Designing a nanobody against a Rieske 2Fe-2S domain protein

How can a binder satisfy a surface that is oily in one place, charged in another, and lined with backbone groups available for hydrogen bonding? This site on a Rieske 2Fe-2S domain-containing protein from an Actinomycetota bacterium poses that problem. Its strands carry hydrophobic side chains, while its loops mix histidines and glutamines with a glutamate flanked by arginines.

The target sequence: MDEANQDILACSVNELKDAGKYILNYCGEEIVLFWNQGEIKVINNICIHKKRKLSQGFILQNRVVCPGHQWAFNLDSGYCRERDRTQQIYQSRIENEKVIIEFIKPDPIDLPNCDKTI

The starting nanobody (VHH): EVQLVESGGGLVQTGGSLRLSCTASGSLSRIDIMGWYRQVPGTQYELVAGIDSGGNTGYEDSVKGRFTISRDNAKNTLYLQMNSLKPEDTGMYYCAGYDALTDSDSWGQGTQVTVSS

Computed backbone of the complex, before any changes:
């Protein structure tokens, strides 16, 4: 059983709608939430190419474009078709007007330990 | 490799307008995302605006409502209409796109925009 499957509280739906995006850090990962076309999209904020922040780019329909070199990641799959690379995405849901991220911890052997007390 | 040439830069007063053009030596149809970047010397390149092959656009927050990117695939030309210019918009402006045929990023040589007070 993968104990990395944890629900985390990100923000209220209204906060996300008003700002258009919301950034949080959890378990060593920086995560950005976008309000896009009436849906919540959740993706790792640190572009896999050159570590630029996706939150500092912009959205083209259903893709976020990294400000570094225009890597564009599909907000549902994380896939960048032109580069054949995939950015980490996360599932989310709404409970009681709050946005909950269904966090999946990366393989603990390959990544820093997630400490819930931090 | 698609070659890109920018034009339309110049000196303009605060509040003024410029229209930049980027003409490609080949078909833009194989380049999905085209973008305009800018750089003030000694700083990192800043992605200002982008447009995909379907005409969807995106803008950096500081230029929203002032700049408009557009694309004419029949003329192999990308445009940036810049209105309400501010001194902080001063910089060298580049167009860029990924050419999947050659697996390379294509950049122009740039056109200077200078906004005076």
């Amino acid at each position: 059983m993968d104990e990395a499957n944890q629900d985390i509280l990100a923000c209220s739906v209204n906060e996300l709608k008003d700002a258009g995006k919301y950034i949080l850090n959890y378990c060593g990962e920086e995560i950005v939430l976008f309000w896009n076309q009436g849906e919540i999209k959740v993706i790792n904020n640190i572009c896999i190419h050159k570590k630029r922040k996706l939150s500092q780019g912009f959205i083209l329909q259903n893709r976020v474009v990294c400000p570094g070199h225009q890597w564009a990641f599909n907000l549902d799959s994380g896939y960048c078709r032109e580069r054949d690379r995939t950015q980490q995405i996360y599932q989310s849901r709404i409970e009681n007007e709050k946005v909950i991220i269904e966090f999946i911890k990366p393989d603990p052997i390959d990544l820093p330990n997630c400490d819930k007390t931090i | 490799e698609v070659q890109l040439v920018e034009s339309g830069g110049g000196l303009v007063q605060t509040g003024g307008s410029l229209r930049l053009s980027c003409t490609a030596s080949g078909s833009l149809s194989r380049i999905d995302i085209m973008g305009w970047y800018r750089q003030v010397p000694g700083t990192q390149y800043e992605l200002v605006a982008g447009i995909d092959s379907g005409g969807n656009t995106g803008y950096e927050d500081s230029v929203k409502g002032r700049f408009t990117i557009s694309r004419d695939n029949a003329k192999n030309t990308l445009y940036l209409q810049m209105n309400s210019l501010k001194p902080e918009d001063t910089g060298m402006y580049y167009c860029a796109g990924y050419d999947a045929l050659t697996d390379s990023d294509s950049w122009g040589q740039g056109t200077q925009v200078t906004v005076s007070s």

All structures and binding effects described here are computed, and none has been measured. Residues are numbered sequentially along each chain, not by an antibody scheme. Each trial makes one or more replacements in the incumbent, the best design so far, within the binding loops CDR1, CDR2 and CDR3.

1. What does D32K/Y59V do, when Asp32 in CDR1 forms a salt bridge with target Arg63 near target Glu82, and Tyr59 in CDR2 grazes target Phe58? The pair is predicted to be very harmful, and the starting design stays. No reliable pose emerges, so new contacts are unknown. Lysine might be repelled by Arg63, but neither replacement is tested alone.

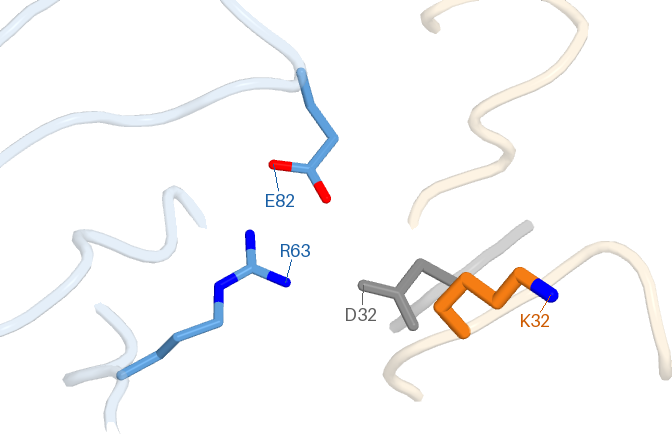
D32K beside target Arg63 and Glu82, with the old side chain gray, the new one orange and target residues blue. Throughout, dashed lines are the polar contacts of just the one model drawn; the text goes by what most predictions agree on, which may be fewer bonds.

2. Ala100 in CDR3 has no lasting contact with the target, so what comes of A100P? It is predicted to be helpful and enters the incumbent. Proline makes no lasting contact either, though binder Asp105 now rests against target His69. Proline restricts the backbone, so the benefit may come from shaping the loop.

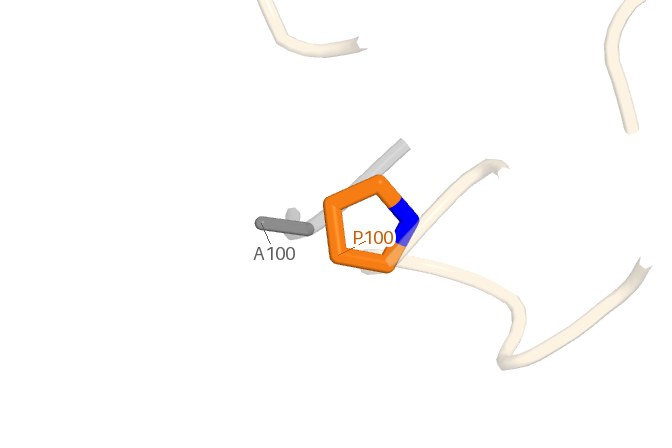
A100P, with no target residue close enough to be drawn.

3. In CDR3, Thr102 has no steady partner, while Asp105 lies against target His69 and forms a salt bridge with target Arg83. How does T102S/D105N fare? The prediction is that it is helpful, and both replacements carry forward. Ser102 also lacks a partner. Asn105 gives up the salt bridge, keeps His69 and hydrogen-bonds to the backbone of target Gly68. Binder Leu47 gains contact with target Gln70, and binder Asp52 and Asn56 with target Leu60. An amide can donate a hydrogen bond where a carboxylate cannot, which may matter, although the two replacements cannot be credited separately.

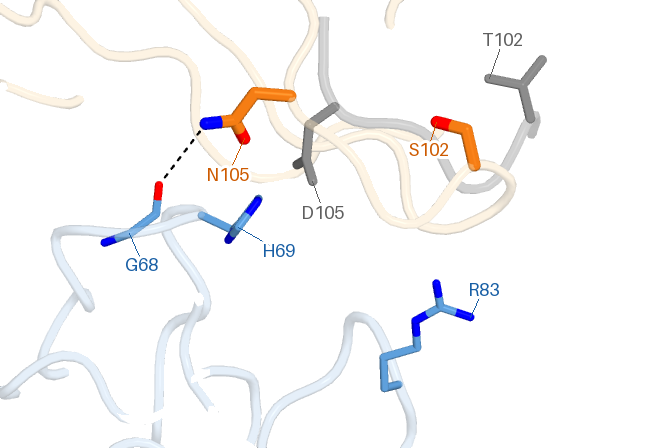
T102S/D105N with target Gly68, His69 and Arg83.

4. What follows from G58R, given that Gly58 in CDR2 only brushes target Phe58, Ile59 and Leu60? A strongly harmful effect is predicted, and the incumbent stands. The arginine lies against Phe58 and Leu60 and hydrogen-bonds to the Ile59 backbone, and binder Asn105 gains a bond to target Gln70. However, binder Gly35 loses its backbone bond to Gln70, and binder Tyr37 loses its hold on target Pro67. Accommodating the long side chain probably shifts the nanobody away from more valuable contacts.

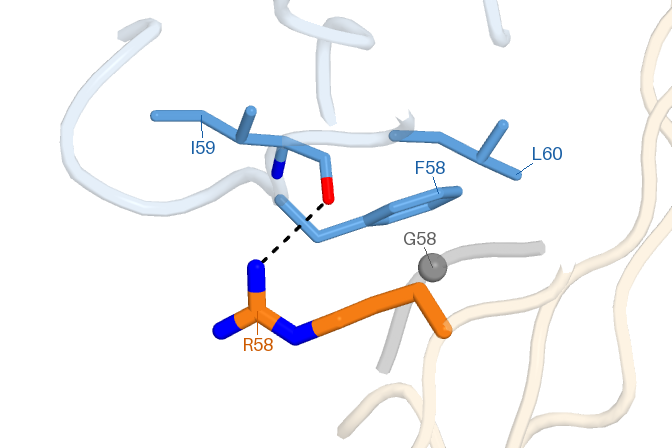
G58R with target Phe58, Ile59 and Leu60.

5. Binder Asp32 now forms salt bridges with target Arg63 and Arg81 while pressing against the like-charged target Glu82. What is the effect of D32N? This replacement is predicted to be helpful and is kept. Asn32 touches Arg81 and Glu82 and hydrogen-bonds to the latter. Both salt bridges go, as do binder Asp52's contact with target Leu60 and binder Tyr98's hydrogen bond to target Arg83. Turning a repulsion into a hydrogen bond seems to outweigh those losses.

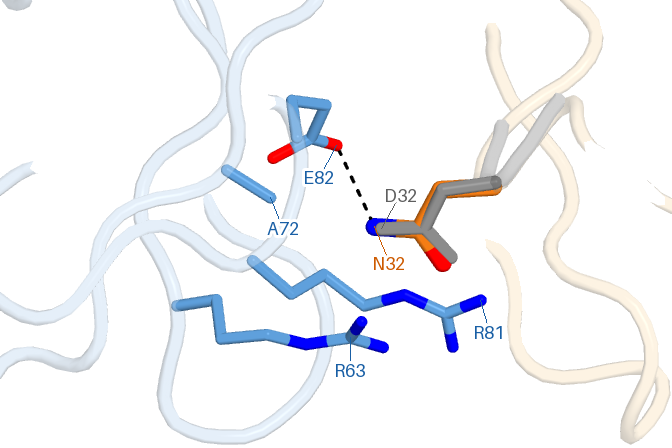
D32N with target Arg63, Ala72, Arg81 and Glu82.

6. How does the design respond to N105T, where binder Asn105 bonds to the backbone of target Gly68 and rests on target His69? Threonine is predicted to be very harmful, so asparagine remains. Thr105 hardly reaches His69. Binder Gly35 and Tyr37 lose their bonds to target Gln70 and Gly68 respectively, although the backbone of binder Tyr98 gains one to Gln70. The shorter, branched side chain probably cannot place a donor where the amide does.

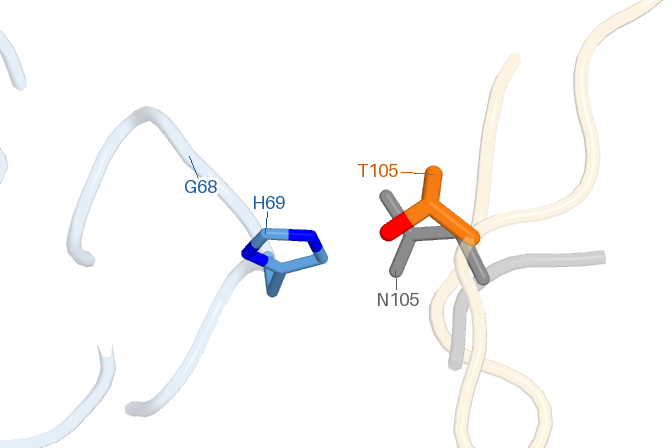
N105T with target Gly68 and His69.

7. Ala96 in CDR3 hydrogen-bonds through its backbone to target Gln70. What happens with A96G? The change is predicted to be severely harmful and is dropped. Gly96 only skims Gln70. Binder Ile33 and Tyr37 gain bonds to that residue, but binder Gly35 loses its own, and binder Asn105 loses its bond to target Gly68. Glycine's flexibility may unsettle the backbone that organizes this network.

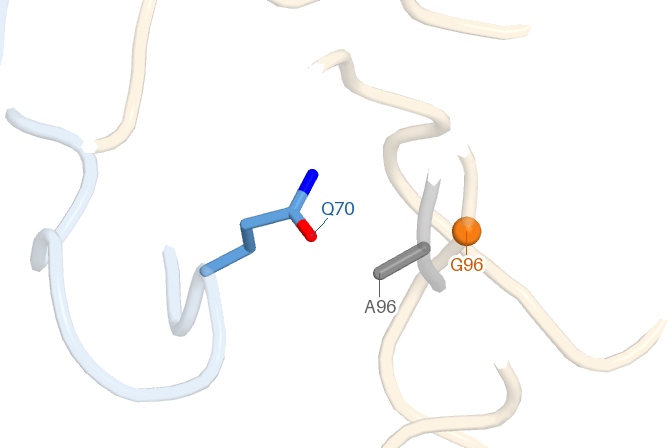
A96G with target Gln70.

8. What does S104D bring to CDR3, where Ser104 makes only glancing contact with target His69? It is predicted to be harmless, with no real gain, and the incumbent is unchanged. Asp104 hydrogen-bonds to His69, and binder Tyr98 to target Arg83. The cost of stripping water from a carboxylate may cancel what these bonds offer.

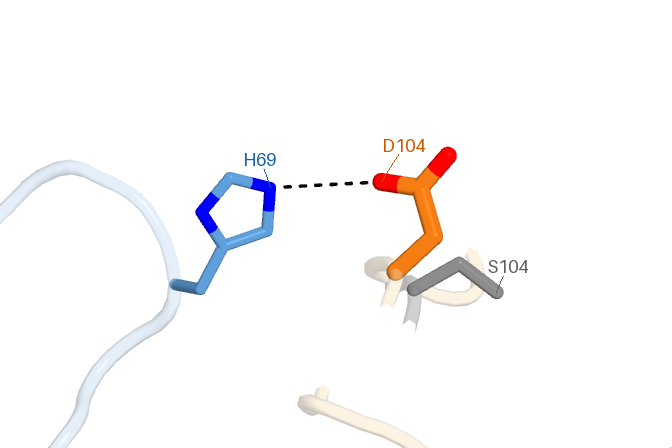
S104D with target His69.

9. And N105M, which exchanges the binder amide touching target Gly68 and His69 for a longer, nonpolar chain? Methionine is predicted to be harmful and is not adopted. It lies against target His69 and Gln70 without the Gly68 bond. Binder Ile33 and Gly35 lose their contacts with Gln70, while binder Tyr98 gains a backbone bond to it. Extra packing apparently does not make up for a well-placed amide.

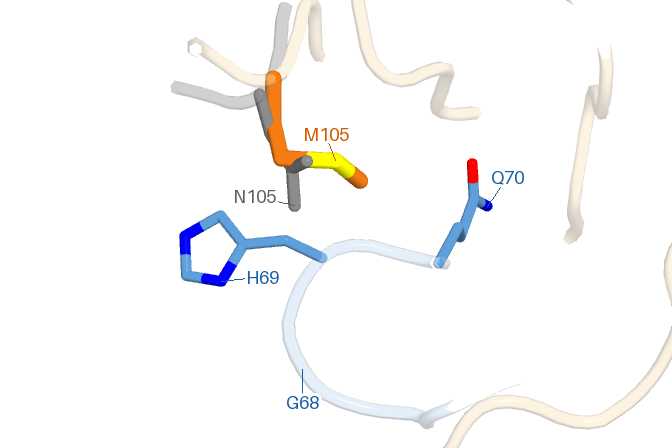
N105M with target Gly68, His69 and Gln70.

10. Binder Tyr59 lightly touches target Phe58 and Ile59. What difference does Y59E make? Essentially none: it is predicted to be harmless, and the incumbent stays. Glu59 just grazes Phe58, which suggests that the aromatic ring contributes little to this interface.

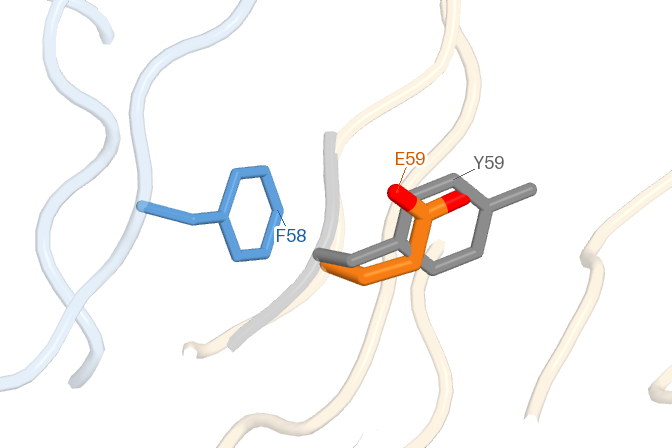
Y59E with target Phe58.

11. What results from I33M/G58W, when Ile33 in CDR1 nestles against target Val65 and Gln70, and binder Gly58 skims target Phe58, Ile59 and Leu60? Together they are predicted to be very harmful, and neither is kept. The variant cannot be placed on the target with confidence. Crowding by tryptophan would agree with the arginine result in trial 4, but methionine may also contribute.

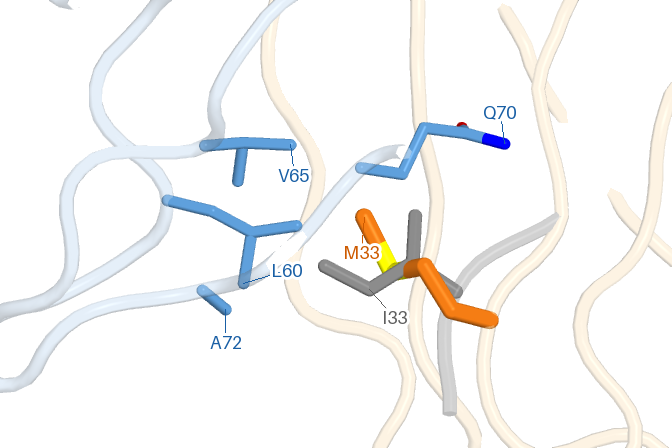
I33M, laid onto the earlier design's pose, with target Leu60, Val65, Gln70 and Ala72.

12. In the incumbent, the backbone of binder Pro100 hydrogen-bonds to target Arg83. How does P100R compare? The predicted effect is neutral, so proline stays. Arg100 keeps that bond and adds one to the backbone of target Glu82, while binder Asp103 gains packing against target His49. The contacts do not explain why these additions bring no advantage.

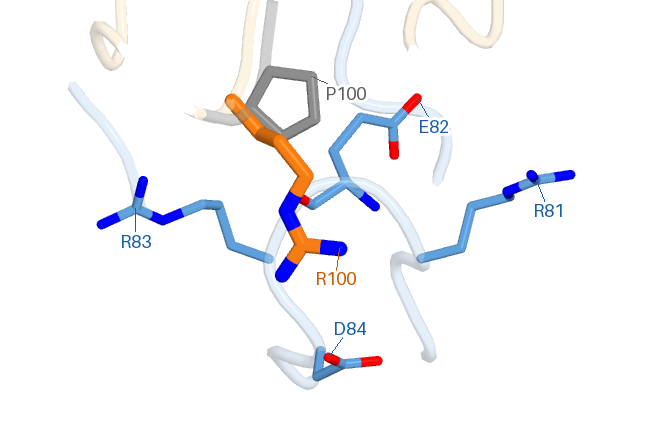
P100R with target Arg81, Glu82, Arg83 and Asp84.

13. In CDR1, Ile31 has no regular partner, whereas Asn32 touches target Arg81 and hydrogen-bonds to target Glu82. What does I31F/N32Y do? It is predicted to be harmful, leaving the incumbent in place. Phe31 finds no partner, and Tyr32 merely leans on Glu82. Binder Tyr98 loses Glu82, and binder Asp103 shifts its packing from target Arg83 to His49. The missing amide bond is a plausible cause, though an effect of Phe31 cannot be excluded.

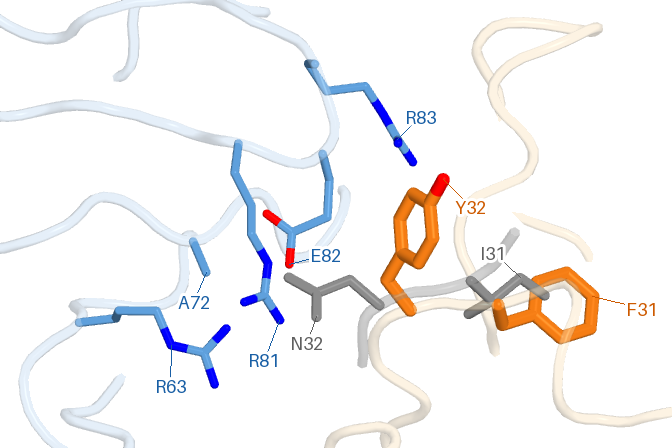
I31F/N32Y with target Arg63, Ala72, Arg81, Glu82 and Arg83.

14. What about Y98Q, given that Tyr98 in CDR3 sits against target His69, Trp71 and Glu82? A harmful effect is predicted, and tyrosine is retained. Gln98 keeps Glu82 and bonds to the backbone of target Gln70, but loses both rings. The backbone bond to target Arg83 passes from binder Pro100 to Asp99 and Ser102. A broad aromatic face probably suits histidine and tryptophan better than a slender polar chain does.

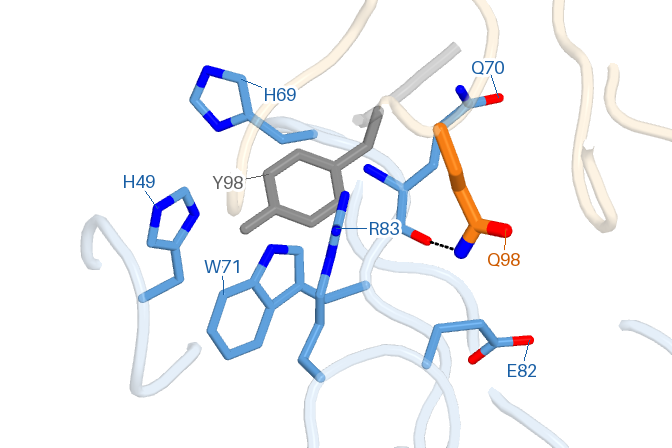
Y98Q with target His69, Gln70, Trp71 and Glu82 among the residues drawn.

15. Gly50 in CDR2 makes faint contact with target Phe58 and Leu60. How does G50F turn out? It is predicted to be highly harmful and is set aside. With no dependable pose, there are no new contacts to inspect. Although phenylalanine matches those hydrophobic neighbors chemically, there may be no room for its ring.

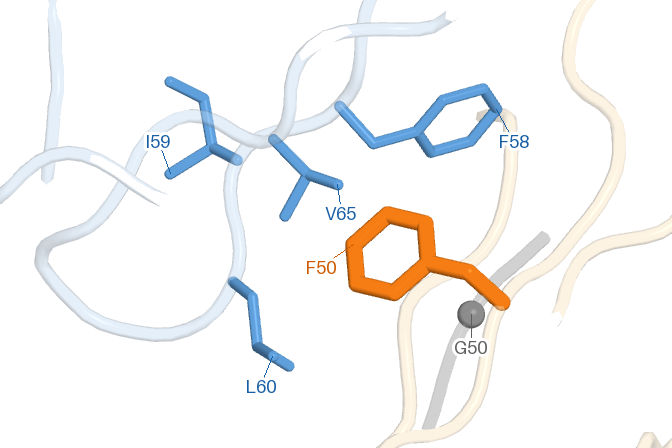
G50F with target Phe58, Ile59, Leu60 and Val65.

16. What does Y59T change, where binder Tyr59 brushes target Phe58 and Ile59? Threonine is predicted to be harmless but no improvement, and the incumbent holds. Thr59 keeps a marginal contact with Phe58. As with glutamate, the position seems too peripheral to matter much.

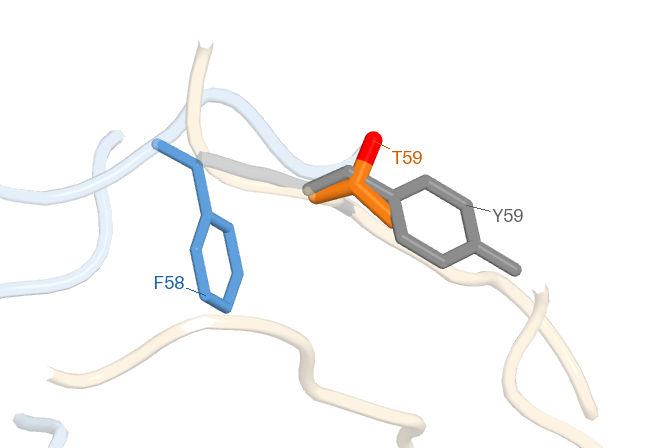
Y59T with target Phe58.

17. Binder Gly35 bonds through its backbone to target Gln70, and binder Gly50 lies just within reach of target Phe58 and Leu60. What is the effect of G35T/G50F? The combination is predicted to be very harmful and is discarded. No trustworthy pose is found. G50F does the same alone, so it could account for the result, and the effect of G35T remains unknown.

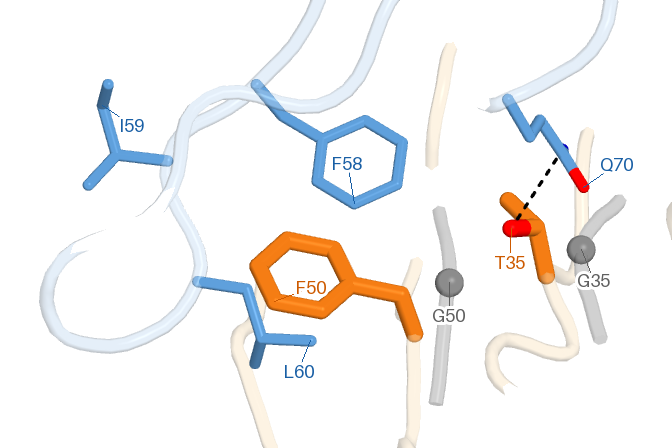
G35T/G50F with target Phe58, Ile59, Leu60 and Gln70.

The best design overall is the incumbent from trial 5, carrying D32N/A100P/T102S/D105N. It is predicted to be a far better binder than the start, and its interface is modelled with confidence.

Its sequence: EVQLVESGGGLVQTGGSLRLSCTASGSLSRINIMGWYRQVPGTQYELVAGIDSGGNTGYEDSVKGRFTISRDNAKNTLYLQMNSLKPEDTGMYYCAGYDPLSDSNSWGQGTQVTVSS

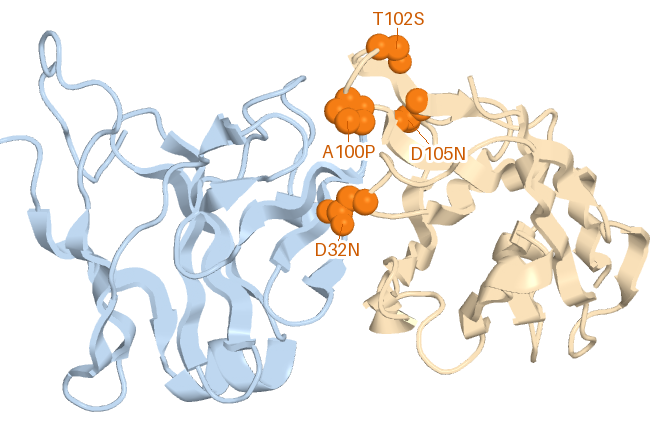
The whole final complex, with the target pale blue, the binder pale orange and side chains that differ from the start as orange spheres.

What does this target want from a binder? The predictions favor an intact hydrogen-bond network along the target loop from Pro67 to Gln70, supplied by binder Tyr37, Asn105 and the backbones of Gly35 and Ala96. Around it, binder Leu47 covers target Phe58, and binder Ile33 covers target Val65. Binder Gln44 and Asn56 hydrogen-bond to target Arg52 and Gln61, while binder Asp52, Asp61 and Asp103 pair with target Arg63, Lys21 and Arg83, respectively. None of these surrounding positions is tested alone.

Among the binder positions tested, the predictions favor neutral amides at 32 and 105, an aromatic ring at 98, alanine over glycine at 96, and proline or arginine at 100, with some latitude at 59 and 104. They disfavor bulky side chains in place of Gly50 or Gly58, and any new contact gained at the expense of the network around target Gly68 and Gln70.